# Shaping a minibinder against 7,8-dihydroneopterin aldolase

A leucine sits among glutamates and small polar residues on a helix of 7,8-dihydroneopterin aldolase, a folate biosynthesis enzyme, here from Bacillota. This helix and the neighbouring strands and loops form the site for an 89-residue minibinder. Every structure and binding outcome described here is a computational prediction, with no measurement behind it.

Target sequence: MDKIKLQEMAFYGHHGIDSEENTLGQRFFIDVEMDLDLSGAGESDNIEDSVNYAEVFSLVQSIAEGTPCKLLERVAGKINEEILARYSKVEEVATTVHKPSVPIHGILKDVSVTLHKKR

Starting binder sequence: GKARRELIKRLARHFIRIIAEEIEYYNRKGVDPKEAKVIAEGLKKEGLNFDDVEEYADEKLEEYKGNPELYRRVKELYEEQKKLIKEKQ

This is the structural model for those sequences.
Amino acid sequence: MDKIKLQEMAFYGHHGIDSEENTLGQRFFIDVEMDLDLSGAGESDNIEDSVNYAEVFSLVQSIAEGTPCKLLERVAGKINEEILARYSKVEEVATTVHKPSVPIHGILKDVSVTLHKKR
Amino acid sequence: GKARRELIKRLARHFIRIIAEEIEYYNRKGVDPKEAKVIAEGLKKEGLNFDDVEEYADEKLEEYKGNPELYRRVKELYEEQKKLIKEKQ
Repeated sequence: MDKIKLQEMAFYGHHGIDSEENTLGQRFFIDVEMDLDLSGAGESDNIEDSVNYAEVFSLVQSIAEGTPCKLLERVAGKINEEILARYSKVEEVATTVHKPSVPIHGILKDVSVTLHKKR
Repeated sequence: GKARRELIKRLARHFIRIIAEEIEYYNRKGVDPKEAKVIAEGLKKEGLNFDDVEEYADEKLEEYKGNPELYRRVKELYEEQKKLIKEKQ
């Protein structure tokens, strides 16, 4: 199945279960991958035969910068729910949410979660 | 008390972590004033100003000395961010 990918979308948000995360916030990075049939758009050159990724970016931004969630899974889940609800052409979506500044005891580069949702 | 001091330490450590991430991921050389405002407002909600967290932020910064180039850049942005946060309080 053909794909549209939005990679490394960056937002400053206050998601998290820890009070320092809710208070100070941090940078989150989001990847979205949508599975759909793009053969029609590839022939017609018509945006209505595809999904406008600028609109998807705005949708993701509204969630990432909106009301804080406790879990990264909830952020990813909301994004998946809204994408499938708004874009009937999308058969499957995968959203990855990265939190590289995670306040844990120890050393690691990044924490991320990926949720998949099928129509 | 003990709970409040632990909160201050966690805030200070997180502050340095987010600065380091901005450098490593975005290769930033400056500070976004909007982010400084968000941080200042957050500290105010906790009944704090940056002076309350500064000692522990300095301690956390020292953990970056093992990477001298990153340390220098984190320190530069830390001083900029600190100045901006104090202006917003």

The leucine is target Leu24, and both helix 1 and helix 2 of the starting binder rest against it. Each trial alters the baseline, meaning the best design so far, and all changes are in the binder.

## Trial 1: p.His14Leu + p.Glu35Phe

His14, on helix 1, nestles among target Glu20, Glu21, Leu24, Gln26 and Ser101 and hydrogen-bonds to the Gly25 backbone. Binder Glu35, on helix 2, has no steady target contact.

The pair is predicted to diminish binding and is dropped. No reliable pose emerges. Leucine cannot make histidine's hydrogen bond, a plausible cost, although the new phenylalanine may also contribute.

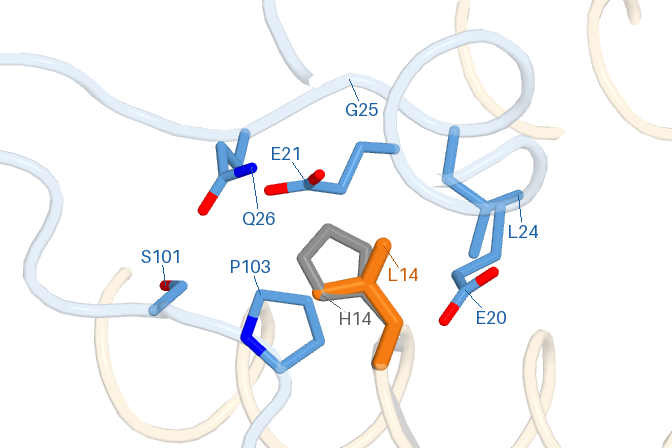
The p.His14Leu change, with the old side chain gray, the new one orange and target residues, including Leu24, Gly25 and Gln26, blue. Here and below, any dashes link polar atoms that lie close in one sampled model; the description keeps to bonds found in a majority of the models.

## Trial 2: p.Arg10Leu + p.Glu22Lys

Both original residues form salt bridges from helix 1: Arg10 with target Glu20, and Glu22 with target Arg27. Arg10 also hydrogen-bonds to target Ser19.

The modelled interface deteriorates, so the baseline stays. The binder's placement is uncertain, perhaps because one charge pair disappears while the other becomes repulsive.

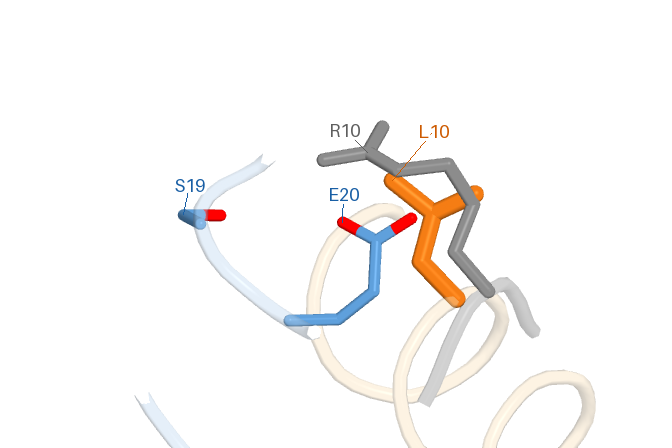
The p.Arg10Leu change beside target Ser19 and Glu20.

## Trial 3: p.His14Asn + p.Tyr25Leu

His14 bonds to the backbone of target Gly25, while Tyr25, further along helix 1, leans on target Phe29.

These changes are expected to reduce affinity and are discarded. Without a dependable pose, one can only infer that the smaller side chains cover the site less well than the rings they replace.

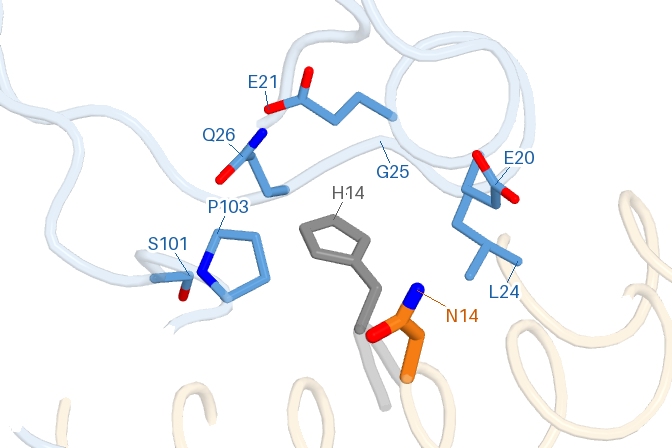
The p.His14Asn change among target Glu20, Leu24, Gly25 and Ser101.

## Trial 4: p.Leu11Glu + p.Phe15His

On helix 1, Leu11 fits against target Glu20, Thr23 and Leu24, whereas binder Phe15 only grazes Leu24.

The combination is predicted to be damaging and is left behind. Its contacts cannot be assigned, but a carboxylate probably sits poorly between the target's acidic Glu20 and nonpolar Leu24.

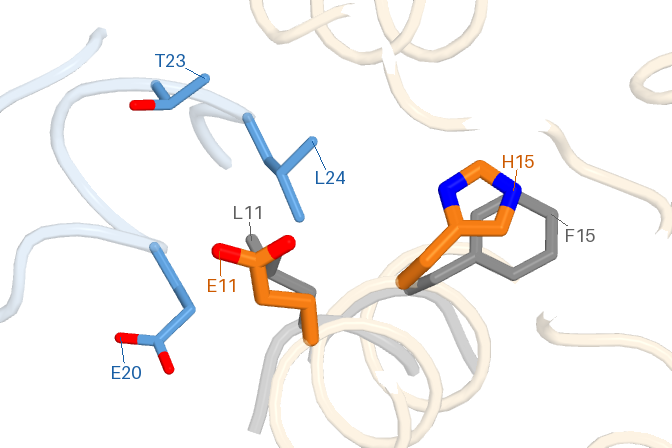
The p.Leu11Glu + p.Phe15His changes near target Glu20, Thr23 and Leu24.

## Trial 5: p.Leu11Asp + p.Glu46Ala

Leu11 and Glu46 both touch target Thr23, with Glu46 supplying a hydrogen bond from helix 2.

Predicted binding diminishes, and the baseline holds. No convincing arrangement is found. A short acid in place of leucine, the loss of the hydrogen-bonding group, or both could be responsible.

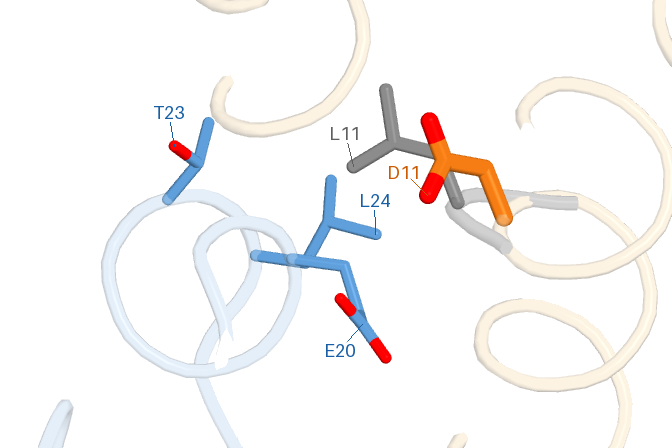
The p.Leu11Asp change facing target Glu20, Thr23 and Leu24.

## Trial 6: p.Leu11Ile + p.Arg17Gln

Leu11 meets the target helix around Leu24, and binder Arg17, also on helix 1, lies against target Ser101 in a loop.

Affinity is expected to fall, and neither change is kept. The pose is unresolved. Isoleucine stays hydrophobic but branches closer to the backbone, so shape may matter, though losing arginine's reach could equally explain the result.

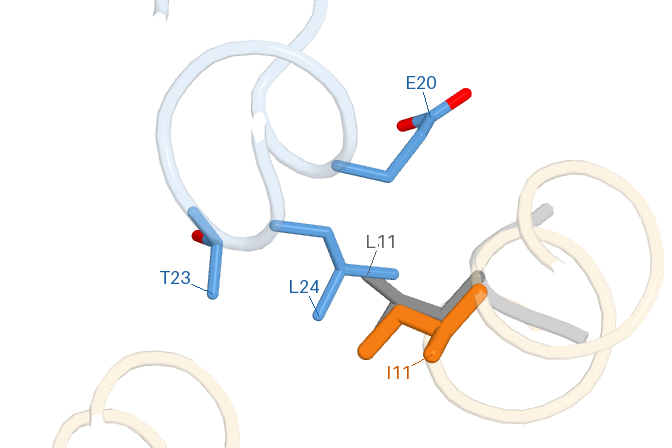
The p.Leu11Ile change alongside target Glu20, Thr23 and Leu24.

## Trial 7: p.Arg17Ile + p.Ile18Leu

These helix 1 neighbours contact different segments: Arg17 touches target Ser101, and Ile18 touches target Gln26 on a strand.

Together the changes are predicted to diminish binding, leaving the baseline in place. The model settles on no clear pose. Removing arginine's long polar side chain is a possible cause, but its effect is not isolated.

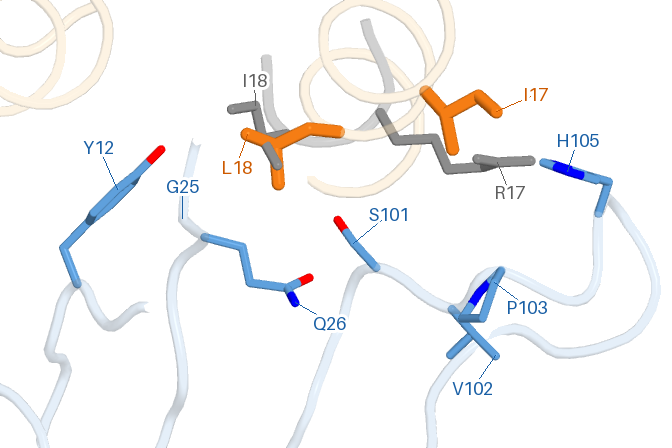
The p.Arg17Ile + p.Ile18Leu changes near target Gln26, Ser101 and Val102.

## Trial 8: p.Ile39Val

Ile39 reaches from helix 2 to target Leu24. Valine is one carbon smaller.

This single change is predicted to be damaging and is rejected. There is no trustworthy pose to inspect, but valine may be too short to maintain the hydrophobic contact.

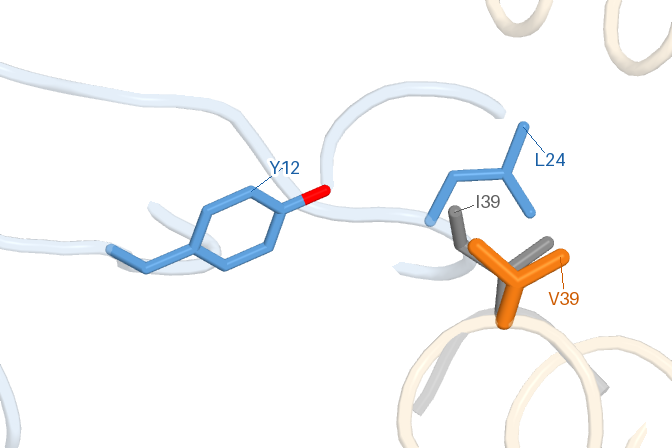
The p.Ile39Val change with target Tyr12 and Leu24.

## Trial 9: p.Glu21Lys + p.Glu22Leu

Binder Glu21, on helix 1, rests on target Pro100, while its neighbour Glu22 pairs with target Arg27.

The changes are predicted to be tolerated, with no gain to displace the baseline. Lys21 touches target Pro100 and Ser101 and hydrogen-bonds to the Leu108 and Lys109 backbones. Leu22 contacts target Arg27 without a salt bridge, and binder Tyr25 and Val38 gain packing. The new interactions may offset the lost charge pair.

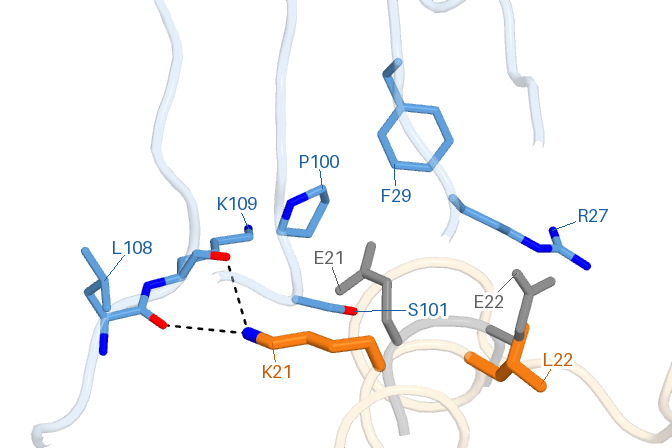
The p.Glu21Lys + p.Glu22Leu changes among target Arg27, Pro100, Leu108 and Lys109.

## Trial 10: p.Glu22Gln

Glu22, the salt-bridge partner of target Arg27, becomes a neutral amide of similar size.

The change is expected to reduce affinity and is not retained. The binding geometry is uncertain, but lost charge attraction is the likely cause. Leucine at this position comes with Lys21 in trial 9, whereas glutamine has no such possible compensation.

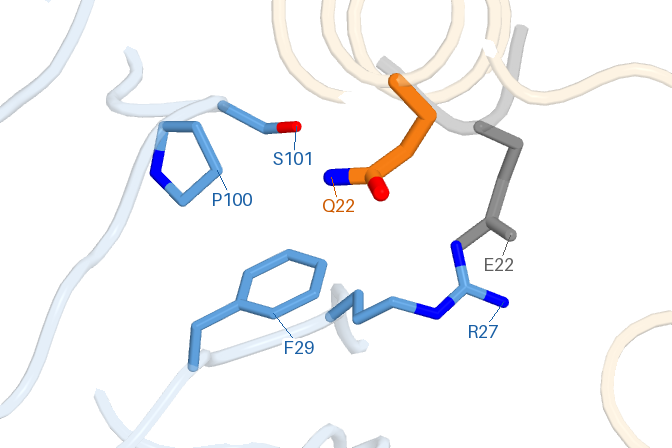
The p.Glu22Gln change near target Arg27 and Phe29.

## Trial 11: p.Glu21Lys + p.Ala36Pro

Binder Glu21 contacts target Pro100. Ala36, on helix 2, makes no lasting contact with the target.

Predicted binding is essentially unchanged, and the baseline remains. Lys21 meets target Pro100 and Ser101 and bonds to the Lys109 backbone, while Pro36 stays out of contact. Either lysine adds little, or proline's tendency to disturb helices cancels a benefit.

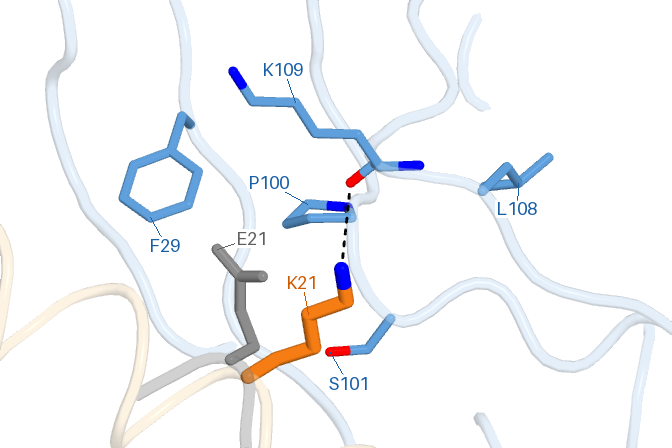
The p.Glu21Lys change beside target Pro100, Ser101 and Lys109.

## Trial 12: p.Glu21Lys + p.Tyr25Trp

Binder Glu21 and Tyr25 lie one helical turn apart, touching target Pro100 and Phe29 respectively.

This pair is predicted to boost binding greatly and becomes the baseline. Lys21 hydrogen-bonds to the backbones of target Leu108 and Lys109, and Trp25 spreads across target Phe29, His98, Pro100 and Asp110. Binder Tyr26 gains a hydrogen bond to target Arg27, and binder His14 reaches target Pro103. An amine that suits backbone carbonyls and a broad ring may secure this region together, but neither earns the credit alone.

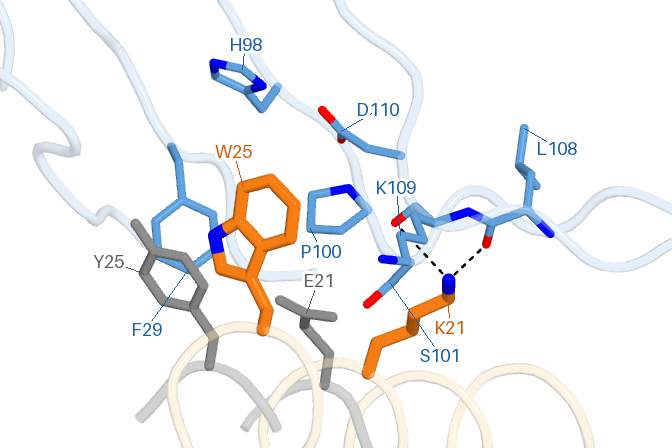
The p.Glu21Lys + p.Tyr25Trp changes with target Phe29, His98, Pro100, Leu108 and Lys109.

## Trial 13: p.Leu11Ala

Leu11, lying against target Glu20, Thr23 and Leu24, has its side chain cut back to a methyl group.

The modelled interface deteriorates sharply, so leucine stays. Ala11 only brushes target Leu24, and binder Arg17 loses a hydrogen bond to the backbone of target Ile104. Leucine's bulk probably helps seat helix 1.

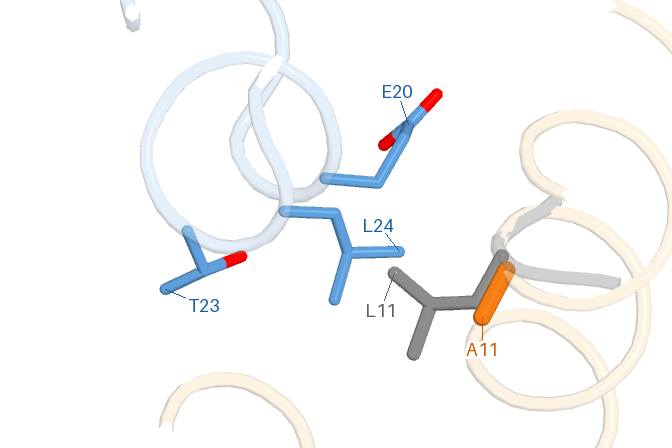
The p.Leu11Ala change opposite target Glu20, Thr23 and Leu24.

## Trial 14: p.Leu11Gln

Here a polar side chain of comparable size replaces Leu11 against target Glu20, Thr23 and Leu24.

A large reduction in affinity is expected, and the change is discarded. Gln11 still touches target Glu20 and Leu24 and even hydrogen-bonds to Thr23, but binder Ile18 loses contact with target Gln26. The added bond apparently cannot replace a well-fitted nonpolar surface.

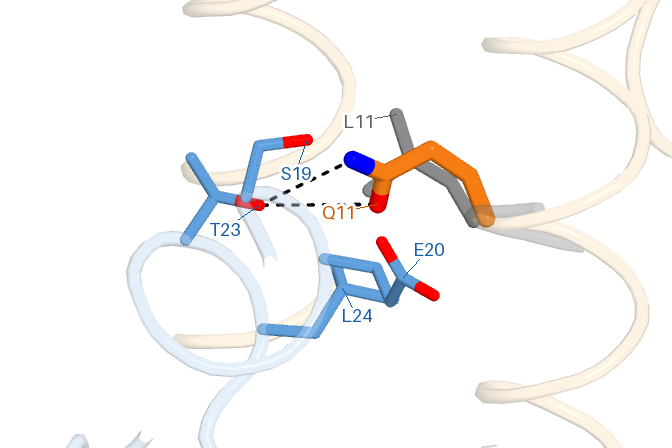
The p.Leu11Gln change near target Ser19, Glu20, Thr23 and Leu24.

## Trial 15: p.Ile18Met

Ile18, which touches target Gln26, gives way to a longer, unbranched side chain.

The change is expected to enhance affinity and joins the baseline. Met18 keeps the contact with target Gln26 and extends to Leu24, while binder Arg17 gains a hydrogen bond to the backbone of target Val102. Methionine's flexibility likely lets it cover more of the target's leucine.

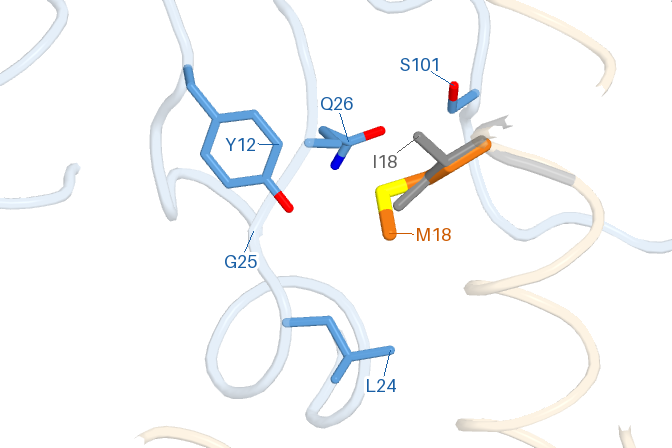
The p.Ile18Met change among target Tyr12, Leu24 and Gln26.

## Trial 16: p.Trp25Tyr

Trp25, spanning target Phe29, His98, Pro100 and Asp110, returns to the starting tyrosine.

The reversal is predicted to be tolerated, and the baseline keeps tryptophan. Of those partners, Tyr25 loses only His98, and binder Tyr26 loses its bond to target Arg27. Tryptophan is dispensable in this background, which cautions against crediting it alone for trial 12.

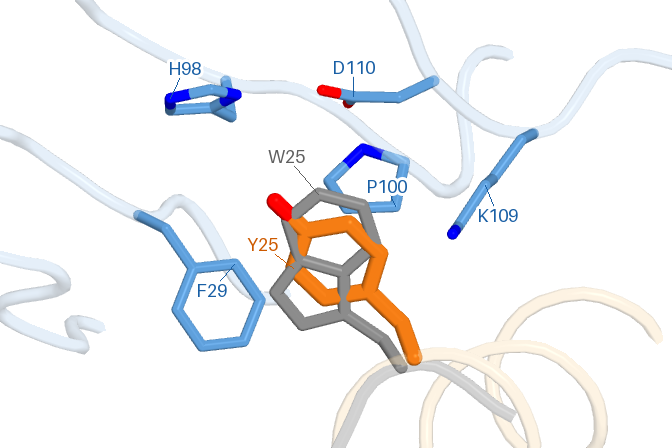
The p.Trp25Tyr change over target Phe29, His98, Pro100 and Asp110.

## Trial 17: p.Phe15Val + p.Met18Phe

Phe15 makes glancing contact with target Leu24, while Met18 lies against target Leu24 and Gln26.

The pair is predicted to be damaging and is set aside. Val15 remains marginal, and Phe18 touches target Tyr12 and Gln26 but leaves Leu24. A rigid ring may follow this surface less well than methionine, although the smaller residue at binder position 15 could also matter.

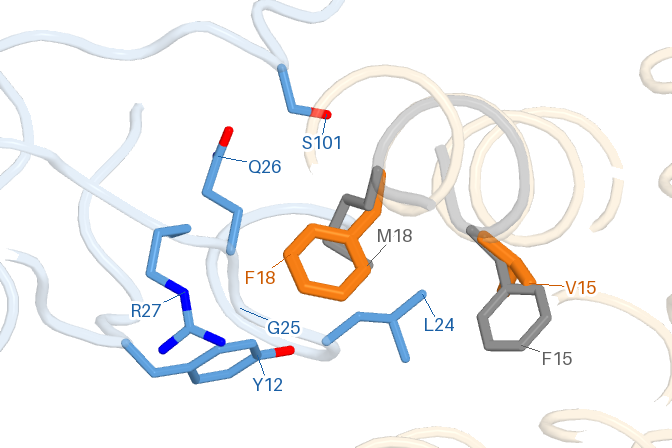
The p.Phe15Val + p.Met18Phe changes near target Tyr12, Leu24 and Gln26.

## Trial 18: p.Ile19Leu + p.Glu22Asp

Ile19, on helix 1, has no consistent target partner. Glu22 lies against target Arg27 and forms a salt bridge with it.

These changes are predicted to be advantageous, and both carry forward. Asp22 preserves the salt bridge, Leu19 stays off the interface, and binder His14 gains contact with target Ser101. The contacts do not clearly explain the improvement.

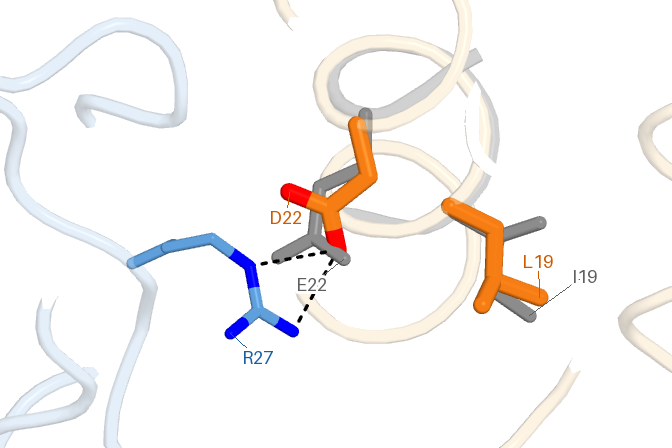
The p.Ile19Leu + p.Glu22Asp changes with target Arg27.

## Trial 19: p.Trp25Thr

Small, branched threonine replaces the Trp25 ring that covers target Phe29, His98, Pro100 and Asp110.

Expected affinity stays about level, and the baseline is retained. Thr25 still touches target Phe29 and Pro100, suggesting that modest packing there is enough in this background.

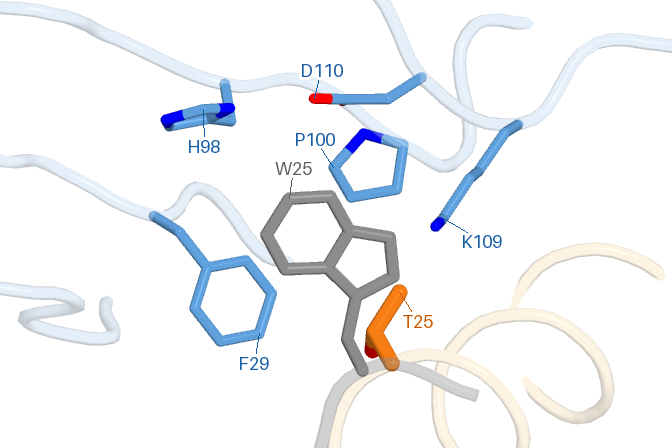
The p.Trp25Thr change beside target Phe29, His98, Pro100 and Asp110.

## What this target wants from a binder

The best design overall carries p.Ile18Met + p.Ile19Leu + p.Glu21Lys + p.Glu22Asp + p.Tyr25Trp. It is predicted to bind far better than the starting design, and its interface is modelled with confidence.

Final binder sequence: GKARRELIKRLARHFIRMLAKDIEWYNRKGVDPKEAKVIAEGLKKEGLNFDDVEEYADEKLEEYKGNPELYRRVKELYEEQKKLIKEKQ

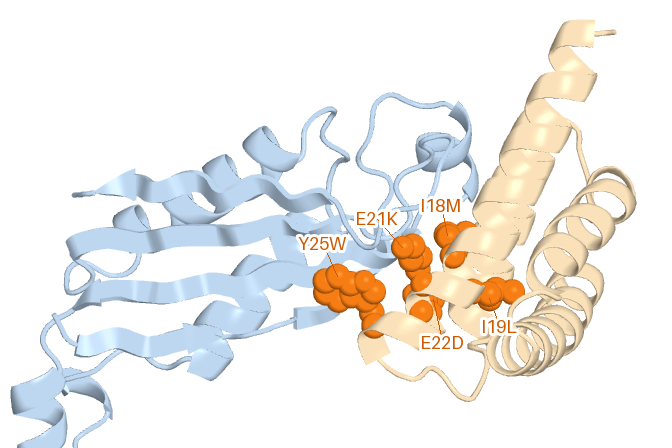
The whole final complex, with the target pale blue, the binder pale orange and side chains that differ from the start as orange spheres.

Binder helix 1 carries most of the interface. The predictions favor nonpolar cover for target Leu24, supplied by leucine at binder position 11 and flexible methionine at 18, with Leu43 alongside. They also favor isoleucine over valine at 39, at least in the starting design.

Around this patch, the favored design matches the target's polar groups. Arg10 pairs with target Glu20, and an acid at binder position 22 pairs with target Arg27. Binder His14 hydrogen-bonds to the backbone of target Gly25, while binder Arg13, Arg17 and Lys21 reach backbone groups between target Val102 and Lys109. Support for Arg10, His14, Arg17 and Lys21 comes from contacts and combined changes, and Arg13 is untested. Binder position 25 packs against target Phe29 and Pro100 and, with Lys21 present, accepts tryptophan, tyrosine or threonine.

The predictions argue most strongly against shrinking Leu11 or making it polar, and they also disfavor neutralizing binder position 22 without compensation elsewhere.